Our target was a bacterial transcriptional regulator of the ArsR family. The site was a patch of helices, strands and loops where charged and nonpolar side chains lay side by side.

Target sequence: MDAQHDNDFYREGAAKAAQWLRALANEHRLLVLCLLLEADEMSVGELQARIALSQSALSQHLARMREEGLIAFRREAQTLYYRIEHPEVARLMATLKTLFCPDKPPEETA

Starting antibody Fv: VH: QVQLQQSGPELEKPGASVKISCKASGYTFTGHFMNWVKQSHGKSLEWIGLIFPGSGRTSYNQKFRGKATLTVDKSSSTAYMDLLSLTSEDSAVYFCARMRLYPFSIDYWGSGTPVTVSS VL: DIELTQSPAIMSASPGEKVTMTCSASSSVEFLHWYQQKSGTSPKRWIYDASKLASGVPGRFSGSGSGNSYSLTISSVEAEDDATYYCQQSDYGNSTFGSGTKVEIK

Backbone model:
């Protein structure tokens, strides 16, 4: 690859990485992602039961993460269920858990 | 609730191709990996590859590159595997299997699709 | 590519015996899982992430290990444990199965 192609390639990757890192740089958003990593999907109510935030503060974090492409949701009746959107985000969160949170969440139930 | 319904048995001649389907229900199809696994009669499991239906991204065992092609149809929640240029070595049961995004374990398996290649 | 070597390939046990089987990886792996397969059926997730029991798995089963050395133990085997047990390593874009340990209950 020529020098111009290499420079454009790394610039695009660095920009995307910085975007994700900025969206991840918050303890509440990291906790949301850890919960979603273990549970596959969670409603806003389920997340709020586990996170010490007002509903409005939680909703702002969810909106930020969704805008950045980290999470998605589906609607079932009146309830939104959030999930991690990209497997690469799940891999990154798994690495962070291993480094900083050696105690794992409760085991999957039957 | 989670169900992976695979297409029925296939009987083929050497040199033919076959397409196996795996219809998923009971979960968000685009949120989990779909794996394909080969098991020859009386033998161990071989990982063929996986696809993430949300993006269509695939990863293959090197042994199966050029042999297997993985695709999905998001609108019908169905995963497909094409096997090309069949030989007797391809006779096996083929499983689709859902993998969790974390910790990357397979938690549900299809019932298997037998493929017999007779020469 | 990572190879998983399971040992023993075949074992016999009488009801009530403790059995242990091993899964050795050619290099260190982060995620290691075990599956049970009875003859004529699809595999089932049995132990995941080295030591966590899947839903419905009896408490006599346990898993342990890290890095490149893992084991599955049945503290007191029962007739229903007659099956083949496969280990699997998985990472984000690659996976390998072991060759299996067939447990035969006398």
């Amino acid at each position: 690859m020529d020098a111009q192609h290499d420079n454009d390639f790394y610039r695009e990757g660095a920009a995307k990485a910085a975007q994700w890192l900025r969206a991840l740089a918050n303890e509440h958003r990291l906790l949301v992602l850890c919960l979603l990593l273990e549970a596959d999907e969670m409603s806003v109510g389920e997340l709020q039961a586990r996170i010490a935030l007002s509903q409005s503060a939680l909703s702002q974090h969810l909106a930020r993460m969704r805008e950045e492409g980290l999470i998605a949701f589906r609607r079932e009746a009146q309830t939104l269920y959030y999930r991690i959107e990209h497997p690469e985000v799940a891999r990154l969160m798994a690495t962070l858990k291993t480094l900083f949170c050696p105690d794992k969440p409760p085991e999957e139930t039957a | 609730q989670v169900q992976l319904q695979q297409s029925g048995p296939e009987l083929e001649k050497p040199g033919a191709s076959v397409k196996i389907s795996c219809k998923a229900s009971g979960y968000t199809f685009t949120g989990h990996f779909m794996n394909w696994v080969k098991q020859s009669h009386g033998k161990s499991l071989e990982w063929i590859g996986l696809i993430f239906p949300g993006s269509g991204r695939t990863s293959y065992n090197q042994k199966f590159r050029g042999k297997a092609t993985l695709t999905v149809d998001k609108s019908s929640s169905t995963a497909y595997m094409d096997l090309l240029s069949l030989t007797s070595e391809d006779s096996a049961v083929y499983f689709c299997a859902r993998m969790r995004l974390y910790p990357f374990s397979i938690d549900y398996w299809g019932s298997g699709t037998p493929v017999t290649v007779s020469s | 590519d990572i190879e998983l070597t399971q040992s023993p390939a075949i074992m016999s046990a009488s009801p009530g015996e403790k059995v242990t089987m091993t899964c050795s990886a050619s290099s260190s792996v982060e995620f290691l899982h075990w599956y049970q397969q009875k003859s004529g059926t699809s595999p089932k997730r049995w132990i995941y992430d080295a030591s966590k029991l899947a839903s419905g798995v009896p408490g006599r089963f346990s898993g342990s290990g890290s890095g490149n050395s893992y084991s599955l133990t049945i503290s007191s085997v029962e007739a229903e444990d007659d099956a083949t047990y496969y280990c699997q390593q998985s990472d984000y874009g690659n996976s390998t199965f072991g060759s299996g340990t067939k447990v035969e209950i006398k």

HC and LC denote the antibody's heavy and light chains, each numbered sequentially. Every structure and verdict here came from computation, and no affinity was measured. Each step modified the incumbent, the best design so far, and was compared with it.

## Step 1: LC 30 and 52

We began with proline in place of LC Glu30, which hydrogen-bonded to target Thr98, and arginine in place of LC Lys52, which had no steady contact. Predicted affinity was essentially unchanged, so the starting design stayed. Arg52 formed a salt bridge with target Glu38 and rested against Pro105, while Pro30 lost the hydrogen bond. Gain and loss may have cancelled.

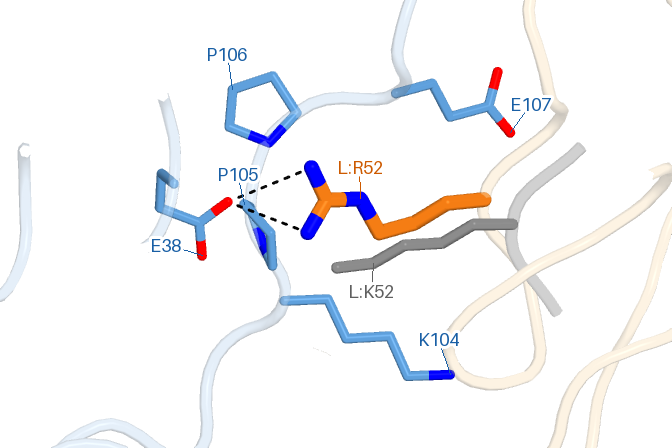
Arginine in place of LC Lys52 near target Glu38 and Pro105, with the old side chain gray, the new one orange and target residues blue. Each close-up shows one of several predicted models, with close polar atoms joined by dashes; a bond that most other predictions lack is treated as absent in the text.

## Step 2: HC 31 and 98

Next came threonine in place of HC Gly31 and tyrosine in place of HC Arg98. The originals grazed target Arg83 and Asp40, respectively. Predicted affinity fell sharply, and both mutations were dropped. The variant could not be placed reliably on the target, leaving no contacts to explain why.

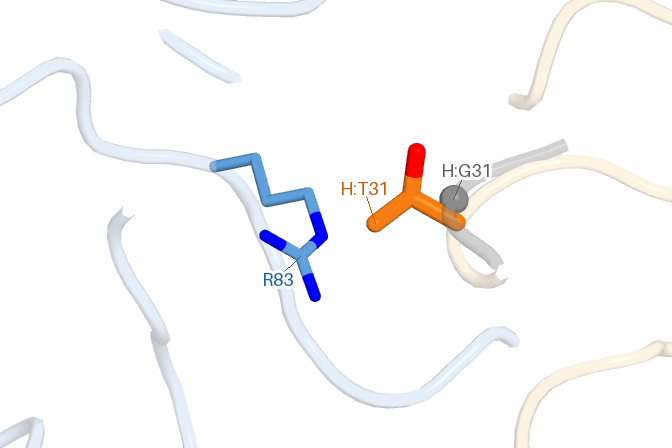
Threonine in place of HC Gly31, overlaid on the earlier pose, beside target Arg83.

## Step 3: HC 101 and LC 93

HC Leu101, in CDR-H3, lay against target Pro87 and Ala90, while LC Gly93 had no steady partner. With methionine in place of Leu101 and tyrosine in place of Gly93, predicted affinity rose, giving a new incumbent. Met101 kept both contacts and reached target Ile84; Tyr93 made no lasting contact. Methionine's longer, flexible chain plausibly fitted this nonpolar patch better, though neither mutation was tested alone.

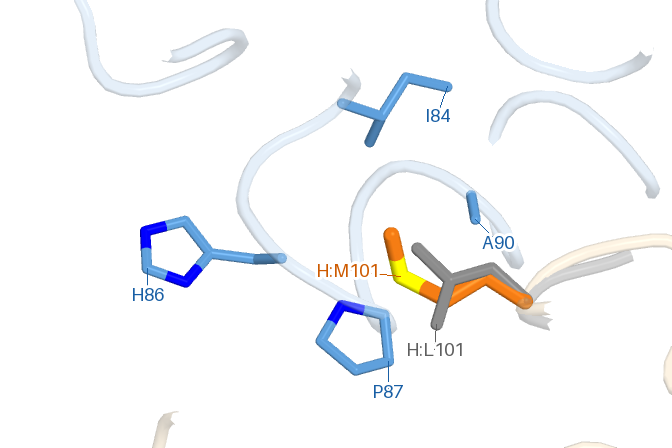
Methionine in place of HC Leu101, with target Ile84, His86, Pro87 and Ala90.

## Step 4: HC 98 and LC 30

This step put lysine in place of HC Arg98 and asparagine in place of LC Glu30. Neither original held a steady contact in the incumbent. The pair was predicted to boost binding and was carried forward. The new residues did not engage the target either, so the contacts left the gain unexplained.

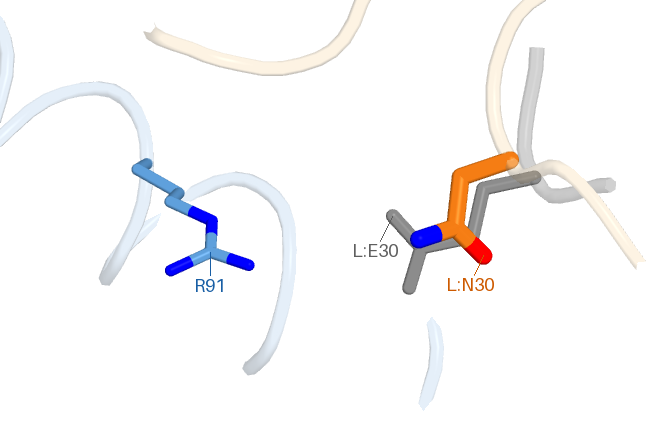
Asparagine in place of LC Glu30, shown with target Arg91.

## Step 5: HC 101 and LC 52

Here we had valine in place of HC Met101, which covered target Ile84, His86, Pro87 and Ala90, and asparagine in place of LC Lys52, which brushed Glu38. Predicted affinity decreased greatly, and the incumbent held. Val101 retained only Pro87 and Ala90, and Asn52 had no steady partner, although LC Phe31 gained contact with target Ala94. Valine was probably too short to span the patch.

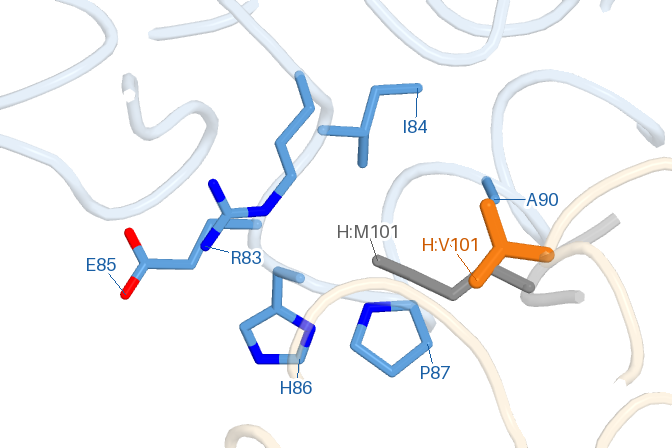
Valine in place of HC Met101, with target Ile84, His86, Pro87 and Ala90.

## Step 6: HC 31 and LC 93

HC Gly31 lightly touched target Arg83, as LC Tyr93 did Pro87 and Glu88. Tyrosine in place of Gly31, with phenylalanine in place of Tyr93, was predicted to destabilize the complex severely and was discarded. Tyr31 leaned on Arg83, while Phe93 only skimmed Pro87. Both replacements of Gly31 had accompanied large losses, so this loop might need glycine's flexibility, but the missing hydroxyl at LC 93 could also have mattered.

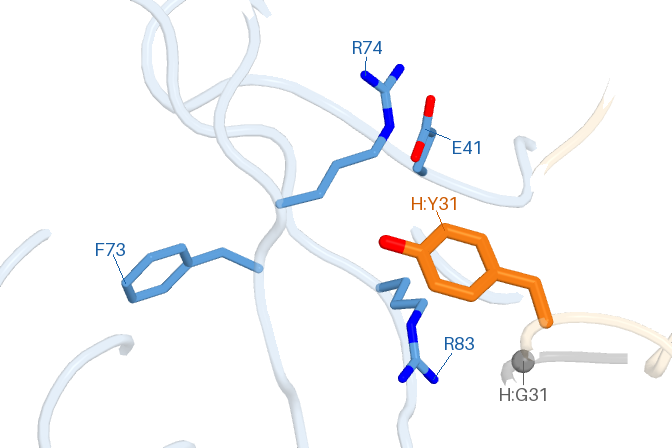
Tyrosine in place of HC Gly31, near target Arg74 and Arg83.

## Step 7: HC 57 and LC 92

The mutations were lysine in place of HC Arg57, a salt-bridge partner of target Glu88, and proline in place of LC Tyr92, which hydrogen-bonded to Glu88 and lay against it, Pro87 and Arg91. Predicted affinity fell, and neither was kept. Lys57 preserved the bridge, but Pro92 touched only Arg91. LC Tyr93 picked up a hydrogen bond to Glu88, and both it and LC Asp91 gained contacts with target Arg91, apparently too little to replace the lost ring.

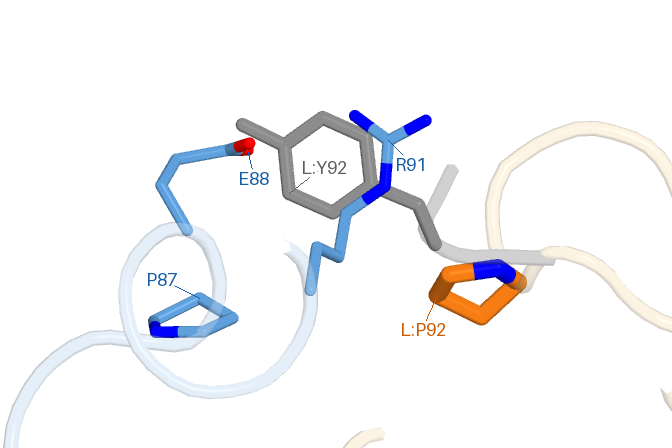
Proline in place of LC Tyr92, with target Pro87, Glu88 and Arg91.

## Step 8: HC 33 and 100

HC Phe33 sat against target Pro87, while HC Arg100 hydrogen-bonded to the Glu38 backbone and lay along Asp40. With valine in place of Phe33 and histidine in place of Arg100, predicted affinity dropped steeply, and the incumbent remained. Val33 still met Pro87 and His100 hydrogen-bonded to Asp40, but the pose shifted. Despite some new contacts, HC Arg57 and LC Tyr92 lost their bonds to target Glu88. The larger originals may have held the antibody in register.

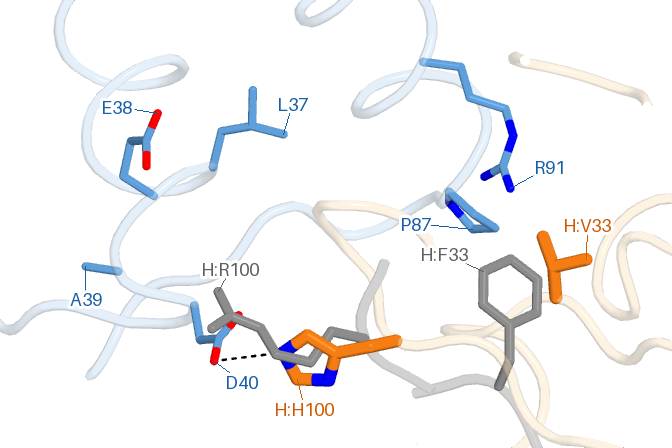
Histidine in place of HC Arg100 and valine in place of HC Phe33, with target Glu38, Asp40 and Pro87.

## Step 9: HC 102 and LC 51

Then came glutamate in place of HC Tyr102, which rested on target Leu37 and Ala94, and asparagine in place of LC Ser51, which lacked a steady contact. The pair was predicted to diminish binding greatly and was set aside. No dependable pose emerged. Trading a ring for a charge on a nonpolar surface was a likely cause.

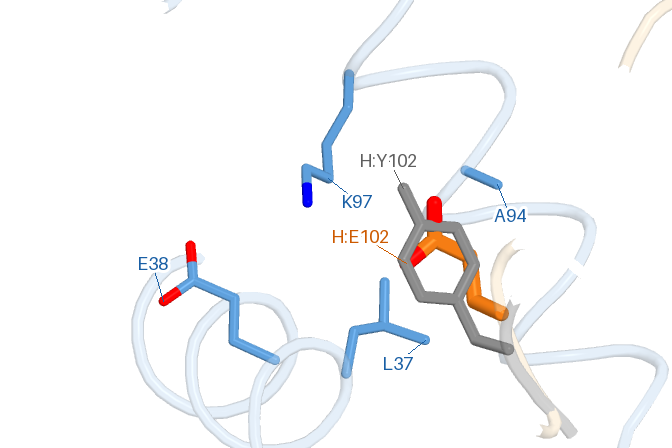
Glutamate in place of HC Tyr102, with target Leu37, Glu38, Ala94 and Lys97.

## Step 10: HC 102 and LC 91

This time there was phenylalanine in place of HC Tyr102, the partner of target Leu37 and Ala94, and leucine in place of LC Asp91, which formed a salt bridge with target Arg91. Predicted affinity decreased markedly, leaving the incumbent standing. Phe102 kept its contacts and added target Glu38 and Lys97, whereas Leu91 made no steady contact. The broken salt bridge was the more obvious suspect, though tyrosine's hydroxyl might also have counted.

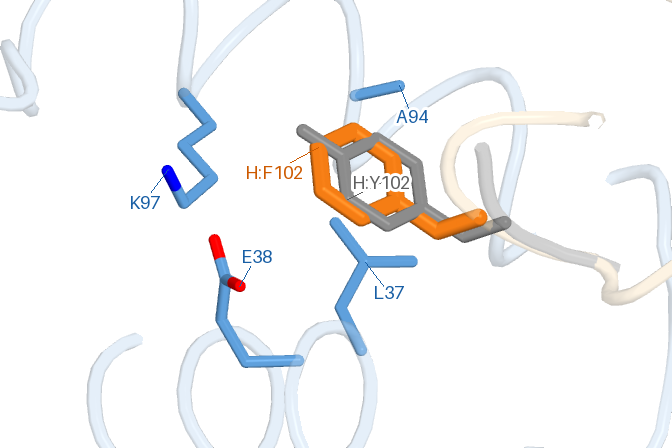
Phenylalanine in place of HC Tyr102, with target Leu37, Glu38, Ala94 and Lys97.

## Step 11: HC 52 and 102

HC Phe52 contacted target Pro87, and HC Tyr102 covered Leu37 and Ala94. Tyrosine in place of Phe52, together with glutamate in place of Tyr102, brought a large fall in predicted affinity, and neither was retained. The binding pose was again uncertain. Glu102 was shared with step 9, which strengthened the case against it.

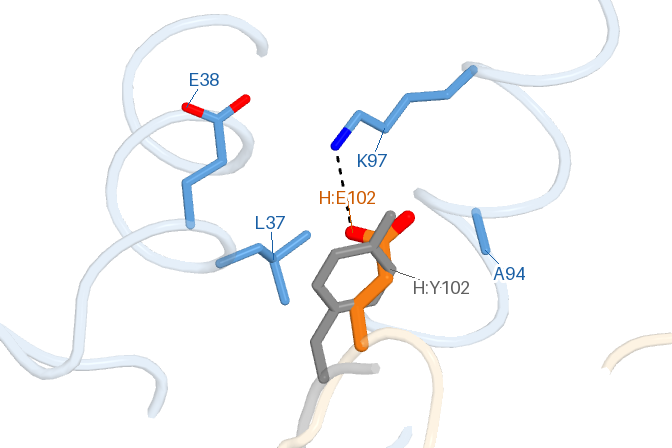
Glutamate in place of HC Tyr102, shown with target Leu37 and Ala94.

## Step 12: HC 98 and 101

We then had arginine back in place of HC Lys98, which had no steady partner, and phenylalanine in place of HC Met101, which spanned target Ile84, His86, Pro87 and Ala90. This was predicted to destabilize the complex strongly, so the incumbent stayed. Arg98 grazed target Asp40. Phe101 lost Ile84 and Ala90, and LC Tyr92 lost Pro87. A rigid ring probably fitted less well than methionine, although undoing part of step 4 may have contributed.

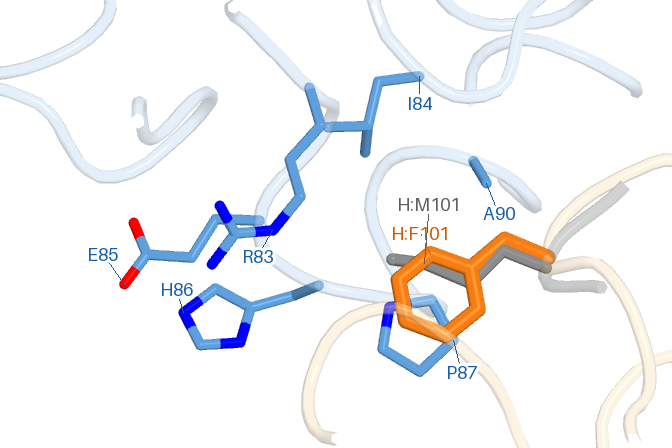
Phenylalanine in place of HC Met101, with target Ile84, His86, Pro87 and Ala90.

## Step 13: HC 30 and 32

In CDR-H1 came tryptophan in place of HC Thr30, which brushed target Arg83, and tyrosine in place of HC His32, which hydrogen-bonded to Asp40. Predicted affinity held about level, and the incumbent was kept. Trp30 reached target Ala72 and Glu85, while Tyr32 lay against Asp40 and Arg83 and hydrogen-bonded to both. Why the added contacts brought no gain was unclear.

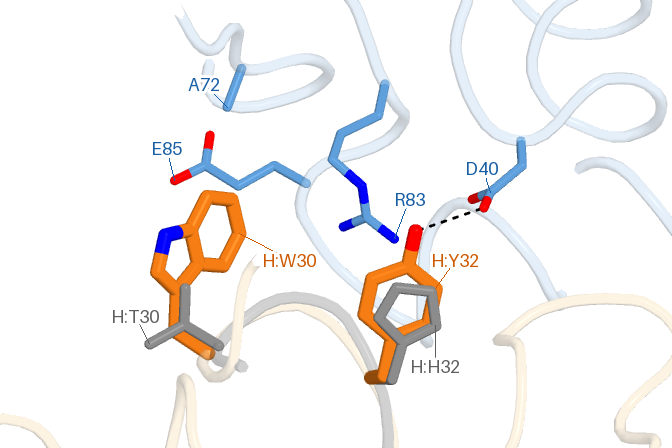
Tyrosine in place of HC His32 and tryptophan in place of HC Thr30, with target Asp40, Ala72, Arg83 and Glu85.

## Step 14: HC 52 and 102

Tyrosine in place of HC Phe52, beside target Pro87, was now paired with alanine in place of HC Tyr102, on Leu37 and Ala94. Predicted affinity plunged, and the variant was dropped. It had no trustworthy pose. Alanine carried no charge, so losing the ring might itself have been costly, though Tyr52 could have shared the blame.

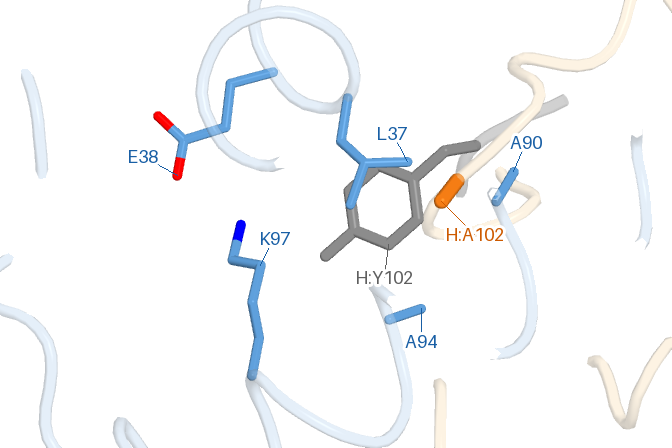
Alanine in place of HC Tyr102, with target Leu37, Ala90 and Ala94.

## Step 15: HC 104 and 105

HC Phe104 lay against target Arg91, and HC Ser105 had no steady contact. With leucine in place of Phe104 and alanine in place of Ser105, predicted affinity increased, and the variant became the incumbent. Neither new residue held onto the target, but HC Arg100 gained a hydrogen bond to the target's Leu37 backbone. LC Tyr92 moved from target Pro87 and Glu88 to Ala90, and LC Tyr93 took over the hydrogen bond to Glu88. The benefit was probably indirect, through a resettling of the loops.

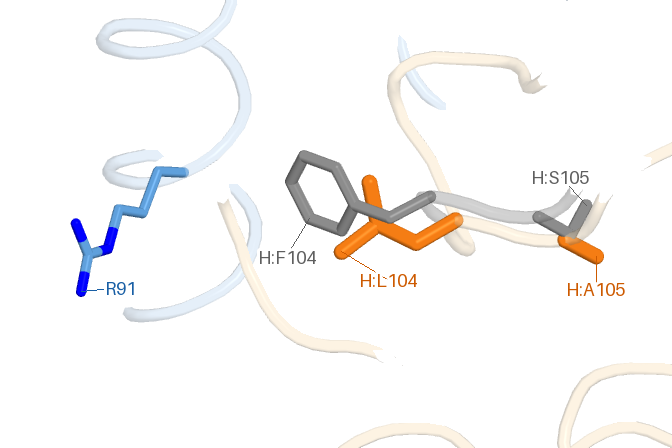
Leucine in place of HC Phe104 and alanine in place of HC Ser105, with target Arg91.

## What the predictions favored

The best design combined steps 3, 4 and 15. It had a confidently modelled interface and far higher predicted affinity than the start.

Final design: VH: QVQLQQSGPELEKPGASVKISCKASGYTFTGHFMNWVKQSHGKSLEWIGLIFPGSGRTSYNQKFRGKATLTVDKSSSTAYMDLLSLTSEDSAVYFCAKMRMYPLAIDYWGSGTPVTVSS VL: DIELTQSPAIMSASPGEKVTMTCSASSSVNFLHWYQQKSGTSPKRWIYDASKLASGVPGRFSGSGSGNSYSLTISSVEAEDDATYYCQQSDYYNSTFGSGTKVEIK

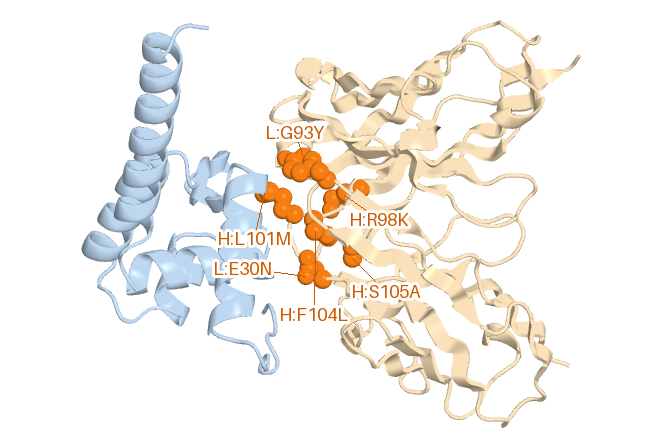
The whole final complex, with the target pale blue, the binder pale orange and side chains that differ from the start as orange spheres.

Mutations always came in pairs, so these preferences remained inferences. The predictions favored nonpolar cover for target Ile84, Pro87 and Ala90: flexible methionine at HC 101, with phenylalanines at HC 33 and 52 against Pro87. Target Leu37 and Ala94 called for an aromatic ring, the tyrosine at HC 102.

Around this core, they favored arginine at HC 100 for the target's Leu37 and Glu38 backbone, a hydrogen-bonding residue at HC 32 for Asp40, and a positive charge at HC 57 for Glu88. Tyrosines at LC 92 and 93 served the helix bearing target Glu88 and Arg91, and LC Asp91 appeared worth keeping.

The changes to avoid, on these predictions, were small or acidic residues at HC 102, valine or phenylalanine at HC 101, proline at LC 92, shortening HC 33 and 100 together, and perhaps replacing HC Gly31. Extra contacts at the rim did not by themselves raise predicted affinity.